The binder, an antibody Fv, covers a mostly helical surface of a PqqD family protein from Eubacteriales, where aromatic and aliphatic side chains lie among arginines and lysines. All structures and binding effects here are computational estimates, and none has been measured.

Target, possibly a single domain: MSDRNKKSGNYLDRIPVRAEHILWTVEESGLVTLDVENRGIFHRFAQRFFHKPKISHIHLDPMGSFVWCLIDGSRDILNLSASVKERFGEEASPLYERLSKYFQVLHSYGFISFR

Starting Fv: VH: QVQLPESGPRLVKPSETLSLTCSVSGESISSSSSLWTWIRQHPGKGLEWIGNINHSGSTSYSPSLKTRLTISIDTSKNQFYLRLNSATAADTAVYYCARDSLRSDFGLPFQGGLDVWGQGTTVTVSS VL: DIVMTQSPLSLPVTPGEPASISCRSSQSLLESDGLGSLDWYLQKPGQSPQLLIYLIKFRASGVPDRFSGSGSGTYFTLKISRVEAEDVGVYYCMQSSDDGITFGQGTKVEIK

A model of the two together, with the target as the first chain:
């Protein structure tokens, strides 16, 4: 429907959506593990850095887990950043650079898309 | 601080095997997700990737060298090695070891580049 | 093999002025999924190479913010906003993929 200041092309205005094929679990602690099959796109990357497993297990840290759980297909990265700042304060510094990079890497792996 | 000194004979006769050792300090290669890398630089020329090895012994080799090339690792000695068989004058170069690092933020891993390099060792192949 | 072609090969500079180095790959470094990486390295005279930029645009630890990287697909650029005397040396781009690593031929940056 409406685009939020798309004229600027600001990355923080993008709206992330989790990829449907990514399986993931949340521990009692709130920590997220992504269970990614080493096939197609991710297969080549994973084989470079891991001992060629069929499934890669990516253990997000507390901040990464928090952000992952907040992805809803409705809020843009700027809105999500406000929640990160509220919860983690200066631990997230420099917030926009680090968060932007997190989403860029997730996108390059095919773990998210943008609306 | 991670350091990667190279060592081995500096003069190799044609047809013999060029053998180098990279000794890793400041990091345990048995618990590392990095790729341990050999690179060379011919006199007056640019950089050429030779190959790499991970902690489990899995290797990738430059296609131009692969028929003569063996890279190996000894995690108990925290070392990795280069063997290049049938040396010729064209193998004269400065040889570097380097760490192809795996970075992480938010618990998400990603490639971090060749972030640590050895000082380099010159190997001359000459009769 | 992916061939990396740098331009220019020689770049005389005046301190305080900007500089730009380009790197072109023989095939896209971004498949449909974004796999592959592009780095920049500096080899100062008499030294080992050092990492400047990884993943096209992220500065390595300790690299001044006057260095920036950009690009996509087959065309990539390293920019130095204000060159300093300590920036002299040979700059290399490097691609990394599952099939291996290739470097550009280098760009020699020197004071006029």
């Amino acid at each position: 429907m409406s685009d939020r200041n798309k004229k600027s092309g600001n990355y923080l205005d993008r709206i992330p959506v989790r990829a449907e094929h990514i399986l993931w679990t949340v521990e009692e602690s709130g920590l997220v593990t992504l269970d990614v099959e080493n096939r197609g796109i991710f297969h080549r990357f994973a084989q470079r850095f891991f001992h060629k497993p069929k499934i890669s297990h990516i253990h997000l840290d507390p901040m990464g887990s928090f952000v992952w759980c907040l992805i809803d297909g409705s809020r843009d990265i700027l809105n999500l950043s406000a929640s990160v700042k509220e919860r983690f304060g200066e631990e997230a510094s420099p917030l926009y650079e680090r968060l932007s990079k997190y989403f860029q890497v997730l996108h390059s792996y095919g773990f998210i898309s943008f609306r | 601080q991670v350091q990667l000194p190279e060592s081995g004979p500096r003069l190799v006769k044609p047809s013999e095997t060029l053998s180098l050792t990279c000794s890793v300090s400041g990091e345990s290669i048995s618990s590392s997700s990095s790729l341990w890398t050999w690179i060379r630089q011919h006199p007056g020329k640019g950089l050429e990737w030779i190959g790499n090895i991970n902690h489990s012994g899995s290797t990738s080799y430059s296609p131009s060298l692969k028929t003569r090339l063996t890279i190996s690792i000894d995690t108990s000695k925290n070392q990795f090695y280069l063997r290049l068989n049938s040396a010729t004058a064209a193998d004269t170069a400065v040889y570097y070891c380097a760490r192809d690092s795996l970075r992480s933020d938010f618990g998400l891993p990603f490639q971090g580049g060749l972030d640590v390099w050895g000082q380099g060792t010159t190997v001359t192949v000459s009769s | 093999d992916i061939v990396m072609t740098q331009s220019p090969l020689s770049l005389p500079v005046t301190p305080g002025e900007p500089a730009s180095i380009s790197c072109r790959s023989s095939q896209s470094l971004l498949e449909s999924d974004g796999l592959g990486s592009l780095d920049w390295y500096l080899q100062k005279p008499g030294q080992s190479p050092q990492l400047l930029i990884y993943l096209i645009k992220f500065r390595a630890s300790g690299v001044p913010d006057r260095f920036s990287g950009s690009g996509s697909g087959t065309y990539f650029t390293l920019k130095i906003s204000r060159v300093e005397a300590e920036d002299v040396g040979v700059y290399y781009c490097m691609q990394s993929s599952d099939d291996g690593i290739t470097f550009g031929q280098g760009t020699k940056v020197e004071i006029k």

Numbering is sequential along each chain. Binder residues are marked VH or VL. Each variant is built on the incumbent, the best design so far, and compared with it.

## Variant 1

L to D at VH position 108, with G to P at VL position 34, is predicted to weaken binding greatly. The CDR-H3 leucine rests against target L60, Y102, V105, L106 and Y109. Aspartate instead pairs with target K101, and the pose shifts. The salt bridge probably cannot replace that hydrophobic burial, although the peripheral proline may contribute.

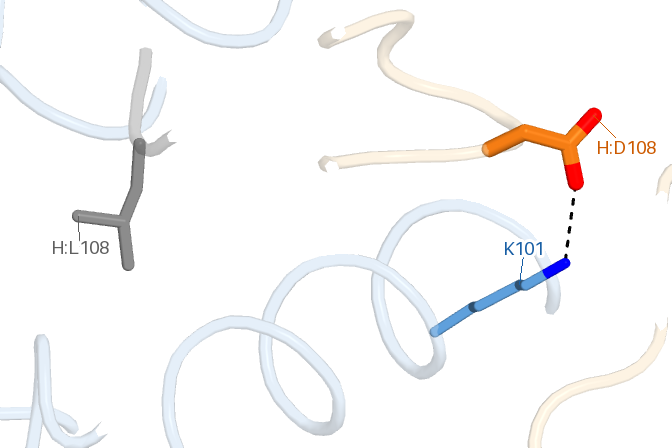
L to D at VH position 108 near target K101, with the old binder superposed on the new pose (old side chain gray, new orange, target blue). Only one of the repeated predictions is pictured each time, with dashes for its possible hydrogen bonds; the discussion ignores those that don't recur across predictions.

## Variant 2

D to Y at VH position 105, with S to G at VL position 97, ranks far worse. Tyrosine lies against target R98, K101 and Y102 and hydrogen-bonds to the R98 backbone, but the aspartate's salt bridge to R98 is gone. Neither residue at VL 97 makes steady contact, so the lost charge pair is the likelier cause.

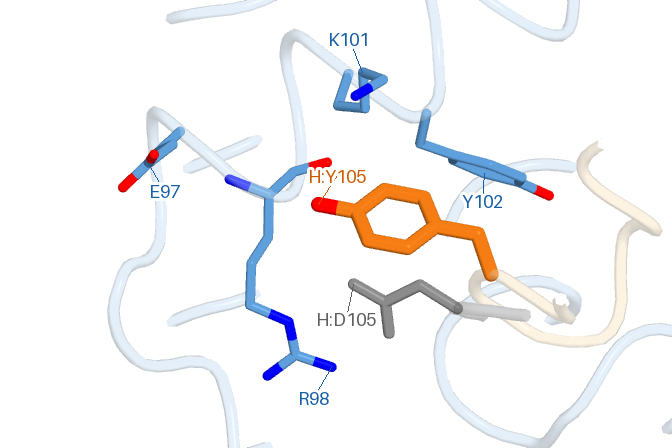
D to Y at VH position 105, with target E97, R98, K101 and Y102.

## Variant 3

K to R at VL position 57 and S to N at VL position 97 leave predicted binding about unchanged. Arginine preserves the lysine's hydrogen bond to target Q104, and asparagine, like serine, finds no lasting partner. The starting design remains the incumbent.

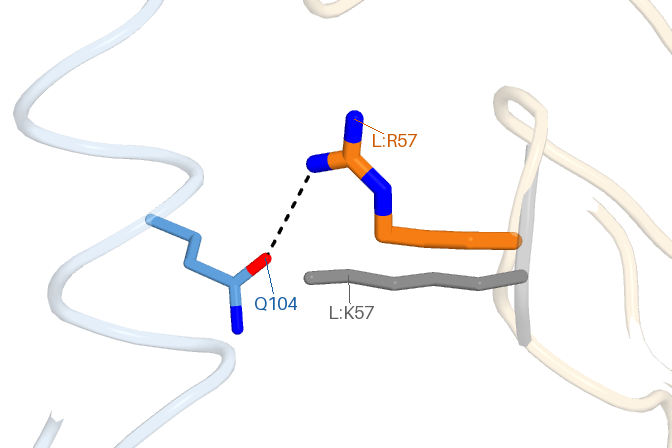
K to R at VL position 57, with target Q104.

## Variant 4

L to F at VH position 108 and Q to M at VH position 111 rank level with the incumbent. Phenylalanine keeps the leucine's contacts and also reaches target L34, I58 and F111. Methionine retains target F45, adds R44 and bonds through its backbone to Y109, while VH P109 loses its bond to that tyrosine. The hydrophobic patch apparently accepts a larger residue, but neither mutation is kept.

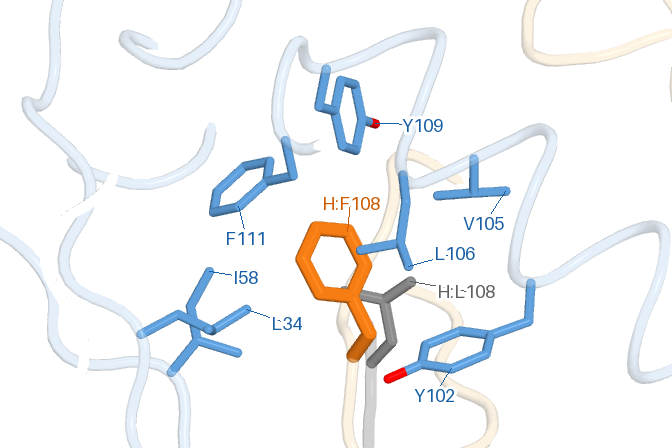
L to F at VH position 108, with target L34, I58, Y102, V105, L106, Y109 and F111.

## Variant 5

With F to G at VH position 106 and G to F at VH position 107, the Fv is predicted to bind far more weakly. In the incumbent, both backbones hydrogen-bond to target D61, and the ring nestles among target M63, G64, R98, L99 and Y102. The variant cannot be placed reliably, suggesting that the ring cannot simply move along the loop.

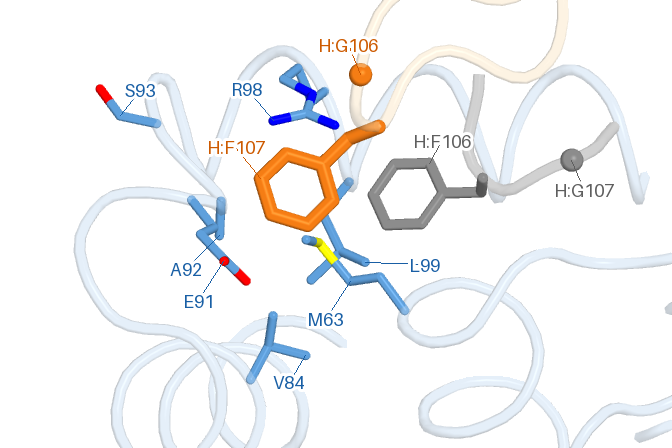
F to G at VH position 106 and G to F at VH position 107, superposed on the earlier pose, with target M63, V84, E91, A92, S93, R98 and L99.

## Variant 6

F to Q at VH position 106, with F to E at VL position 58, ranks much worse. Polar groups replace both the ring beside target L99 and Y102 and the CDR-L2 ring against target K101 and Q104. Lost nonpolar contact is a plausible cause, but without a dependable complex the two effects cannot be separated.

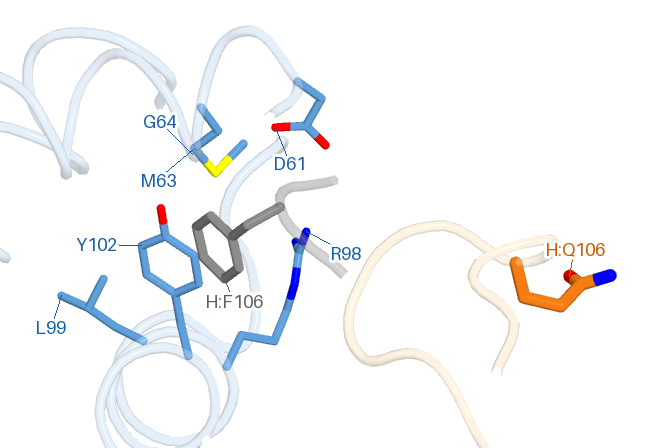
F to Q at VH position 106, superposed on the earlier pose, with target D61, M63, G64, R98, L99 and Y102.

## Variant 7

L to R at VH position 102 and P to V at VH position 109 are predicted to weaken binding sharply. Neither residue at VH 102 holds a steady contact here. The proline's backbone bonds to target Y109, whereas valine pairs with the backbone of target H59 in a different pose. Proline may be needed to shape CDR-H3.

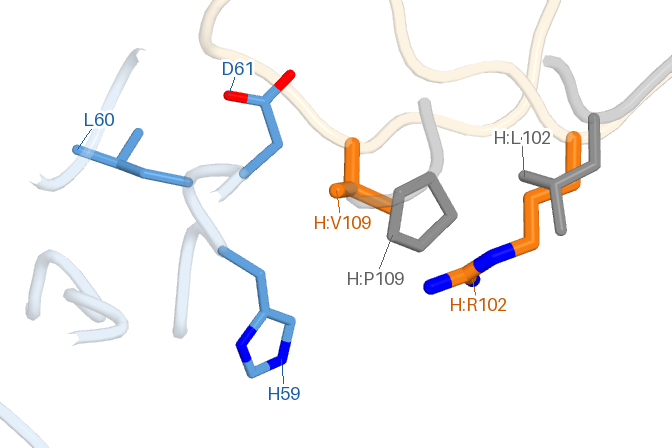
P to V at VH position 109 and L to R at VH position 102, with the old binder superposed on the new pose and target H59, L60 and D61 drawn.

## Variant 8

D to E at VH position 100, with F to M at VL position 58, ranks worse. Glutamate maintains the salt bridge to target R48. Methionine still meets target K101 but misses Q104, and VL Y54 no longer leans on K101. Looser packing there may explain the decline, though the longer acid could also matter.

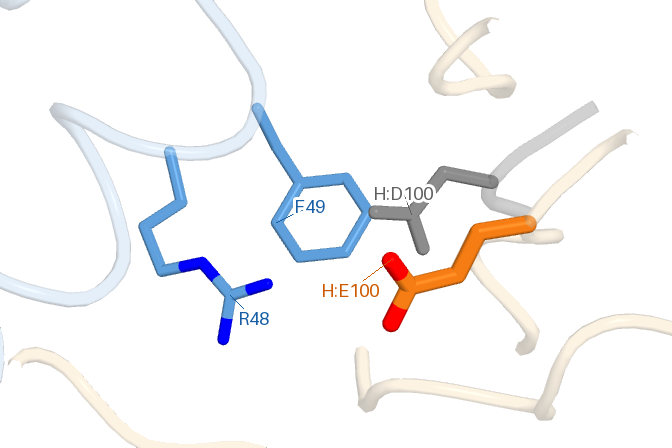
D to E at VH position 100, with target R48 and F49.

## Variant 9

Q to E at VH position 111 and S to L at VL position 97 are predicted to strengthen binding. Where glutamine lies against target F45, glutamate forms salt bridges with target R44 and R48. The leucine, like the serine, shows no steady contact. Charge complementarity is the likely reason, though it is not tested alone. This variant becomes the incumbent.

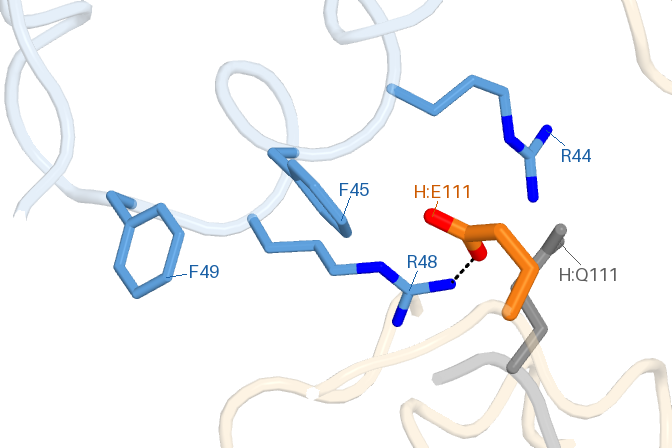
Q to E at VH position 111, with target R44, F45, R48 and F49.

## Variant 10

G to A at VL position 36, with G to P at VL position 100, ranks better. Neither site steadily touches the target before or after, but VH E111 gains contact with target F45, and VL S32 with target S108. Replacing flexible glycines may settle CDR-L1 and CDR-L3, although contacts alone cannot establish this. Both mutations are carried forward.

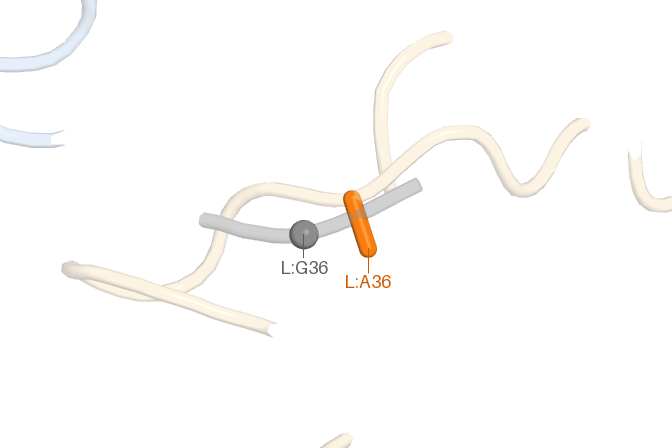
G to A at VL position 36, with no target residue close enough to draw.

## Variant 11

E to G at VH position 111, with D to L at VL position 33, is predicted to bind more weakly. Glycine gives up the salt bridge to target R48 and only grazes F45. Leucine cannot reproduce the aspartate's hydrogen bonds to target Y11 and H107. Either loss could account for the result.

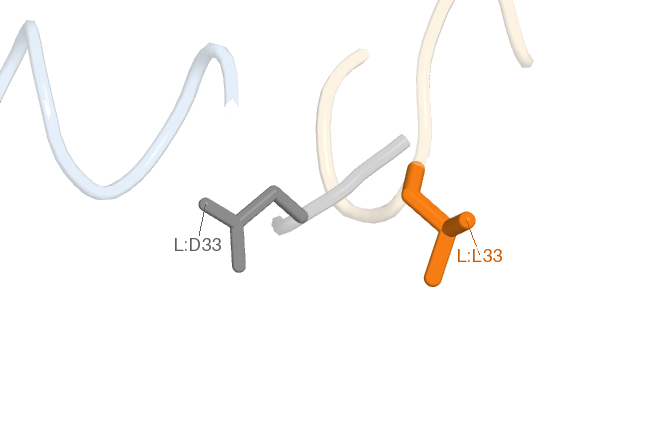
D to L at VL position 33, with the old binder superposed on the new pose and no target residue within drawing range.

## Variant 12

F to G at VH position 106 and G to F at VH position 107, now applied to the newer incumbent, rank far worse. Again no trustworthy pose emerges. The gains elsewhere apparently cannot compensate for disturbing the ring and its backbone attachment to target D61.

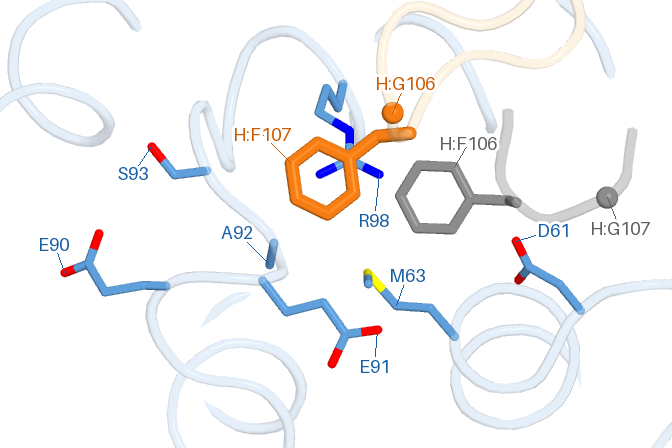
F to G at VH position 106 and G to F at VH position 107, superposed on the earlier pose, with target D61, M63, E90, E91, A92, S93 and R98.

## Variant 13

S to D at VL position 32 and L to Q at VL position 35 are predicted to weaken binding. Aspartate loses the serine's contact with target S108. Of the leucine's partners, target Q104, V105 and S108, glutamine keeps only the last. The pose shifts and VL D33 releases target H107, suggesting that this helix suits the original, less polar pair.

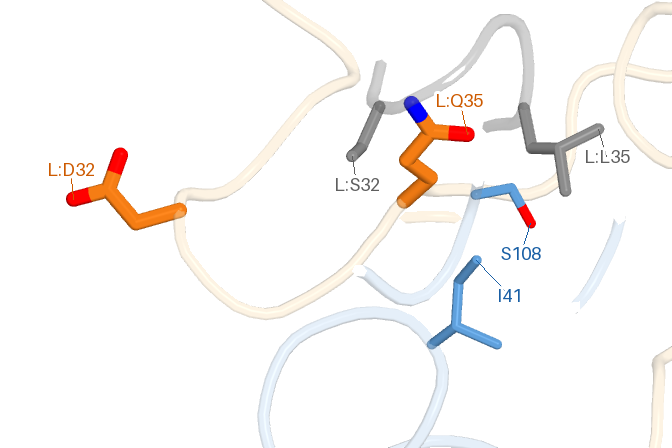
L to Q at VL position 35 and S to D at VL position 32, with the old binder superposed on the new pose and target I41 and S108 drawn.

## Variant 14

P to I at VH position 109, with F to Q at VH position 110, ranks far worse. In the incumbent, proline touches target F45 and bonds through its backbone to Y109, while phenylalanine covers target K101 and V105. The variant's placement is uncertain, so a loss of loop rigidity or aromatic packing can only be inferred.

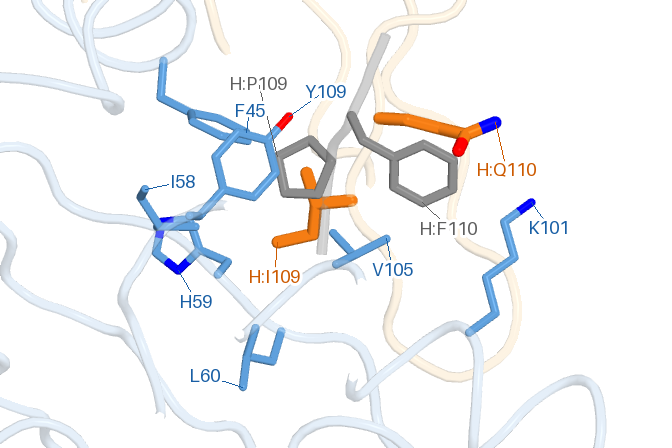
P to I at VH position 109 and F to Q at VH position 110, with target F45, I58, H59, L60, K101, V105 and Y109.

## Variant 15

S to Y at VH position 58 and F to Q at VL position 58 are predicted to weaken binding substantially. The CDR-H2 serine only brushes target H51, whereas tyrosine contacts target F50 and hydrogen-bonds to its backbone. However, glutamine scarcely reaches target K101, and in the shifted pose VH L102 leaves target F49 and F50. The new contact may come at the expense of established ones.

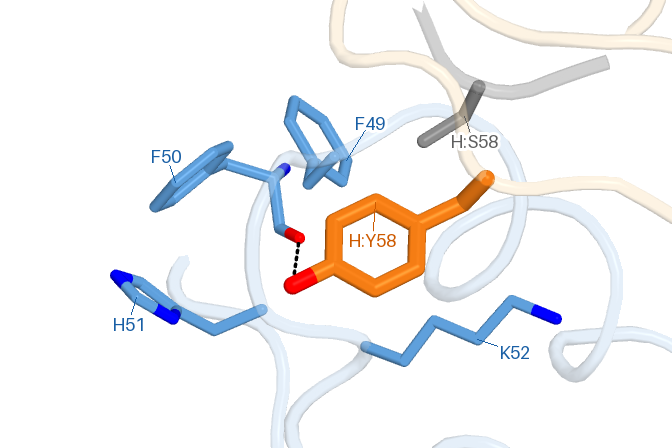
S to Y at VH position 58, with target F49, F50, H51 and K52.

## Final design and target preferences

Variant 10 is the best overall. It carries Q to E at VH position 111 and, in VL, G to A at position 36, S to L at position 97 and G to P at position 100. It is predicted to bind far more tightly than the starting Fv, with a confidently modelled interface in which VL L97 and D98 also engage target R44.

Final Fv: VH: QVQLPESGPRLVKPSETLSLTCSVSGESISSSSSLWTWIRQHPGKGLEWIGNINHSGSTSYSPSLKTRLTISIDTSKNQFYLRLNSATAADTAVYYCARDSLRSDFGLPFEGGLDVWGQGTTVTVSS VL: DIVMTQSPLSLPVTPGEPASISCRSSQSLLESDGLASLDWYLQKPGQSPQLLIYLIKFRASGVPDRFSGSGSGTYFTLKISRVEAEDVGVYYCMQSLDDPITFGQGTKVEIK

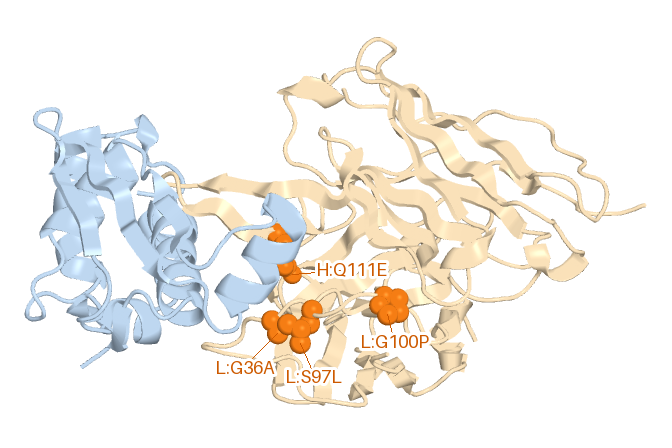
The final complex, with the target pale blue, the binder pale orange and side chains that differ from the start as orange spheres.

The predictions favor a hydrophobic CDR-H3 core: phenylalanine at VH 106 beside target L99 and Y102, glycine at VH 107 near target D61, leucine or phenylalanine at VH 108, then VH P109 and F110. Around it they favor acids facing arginines, with VH D105 at target R98 and VH D100 and E111 at target R48. In VL, they favor D33 for hydrogen bonds, L35 and F58 for nonpolar contact, lysine or arginine at 57, and the A36 and P100 pair in place of glycines.

They disfavor moving the VH 106 ring, making the nonpolar contacts polar and removing the interface acids. Because all mutations come in pairs, these preferences for individual positions remain inferences.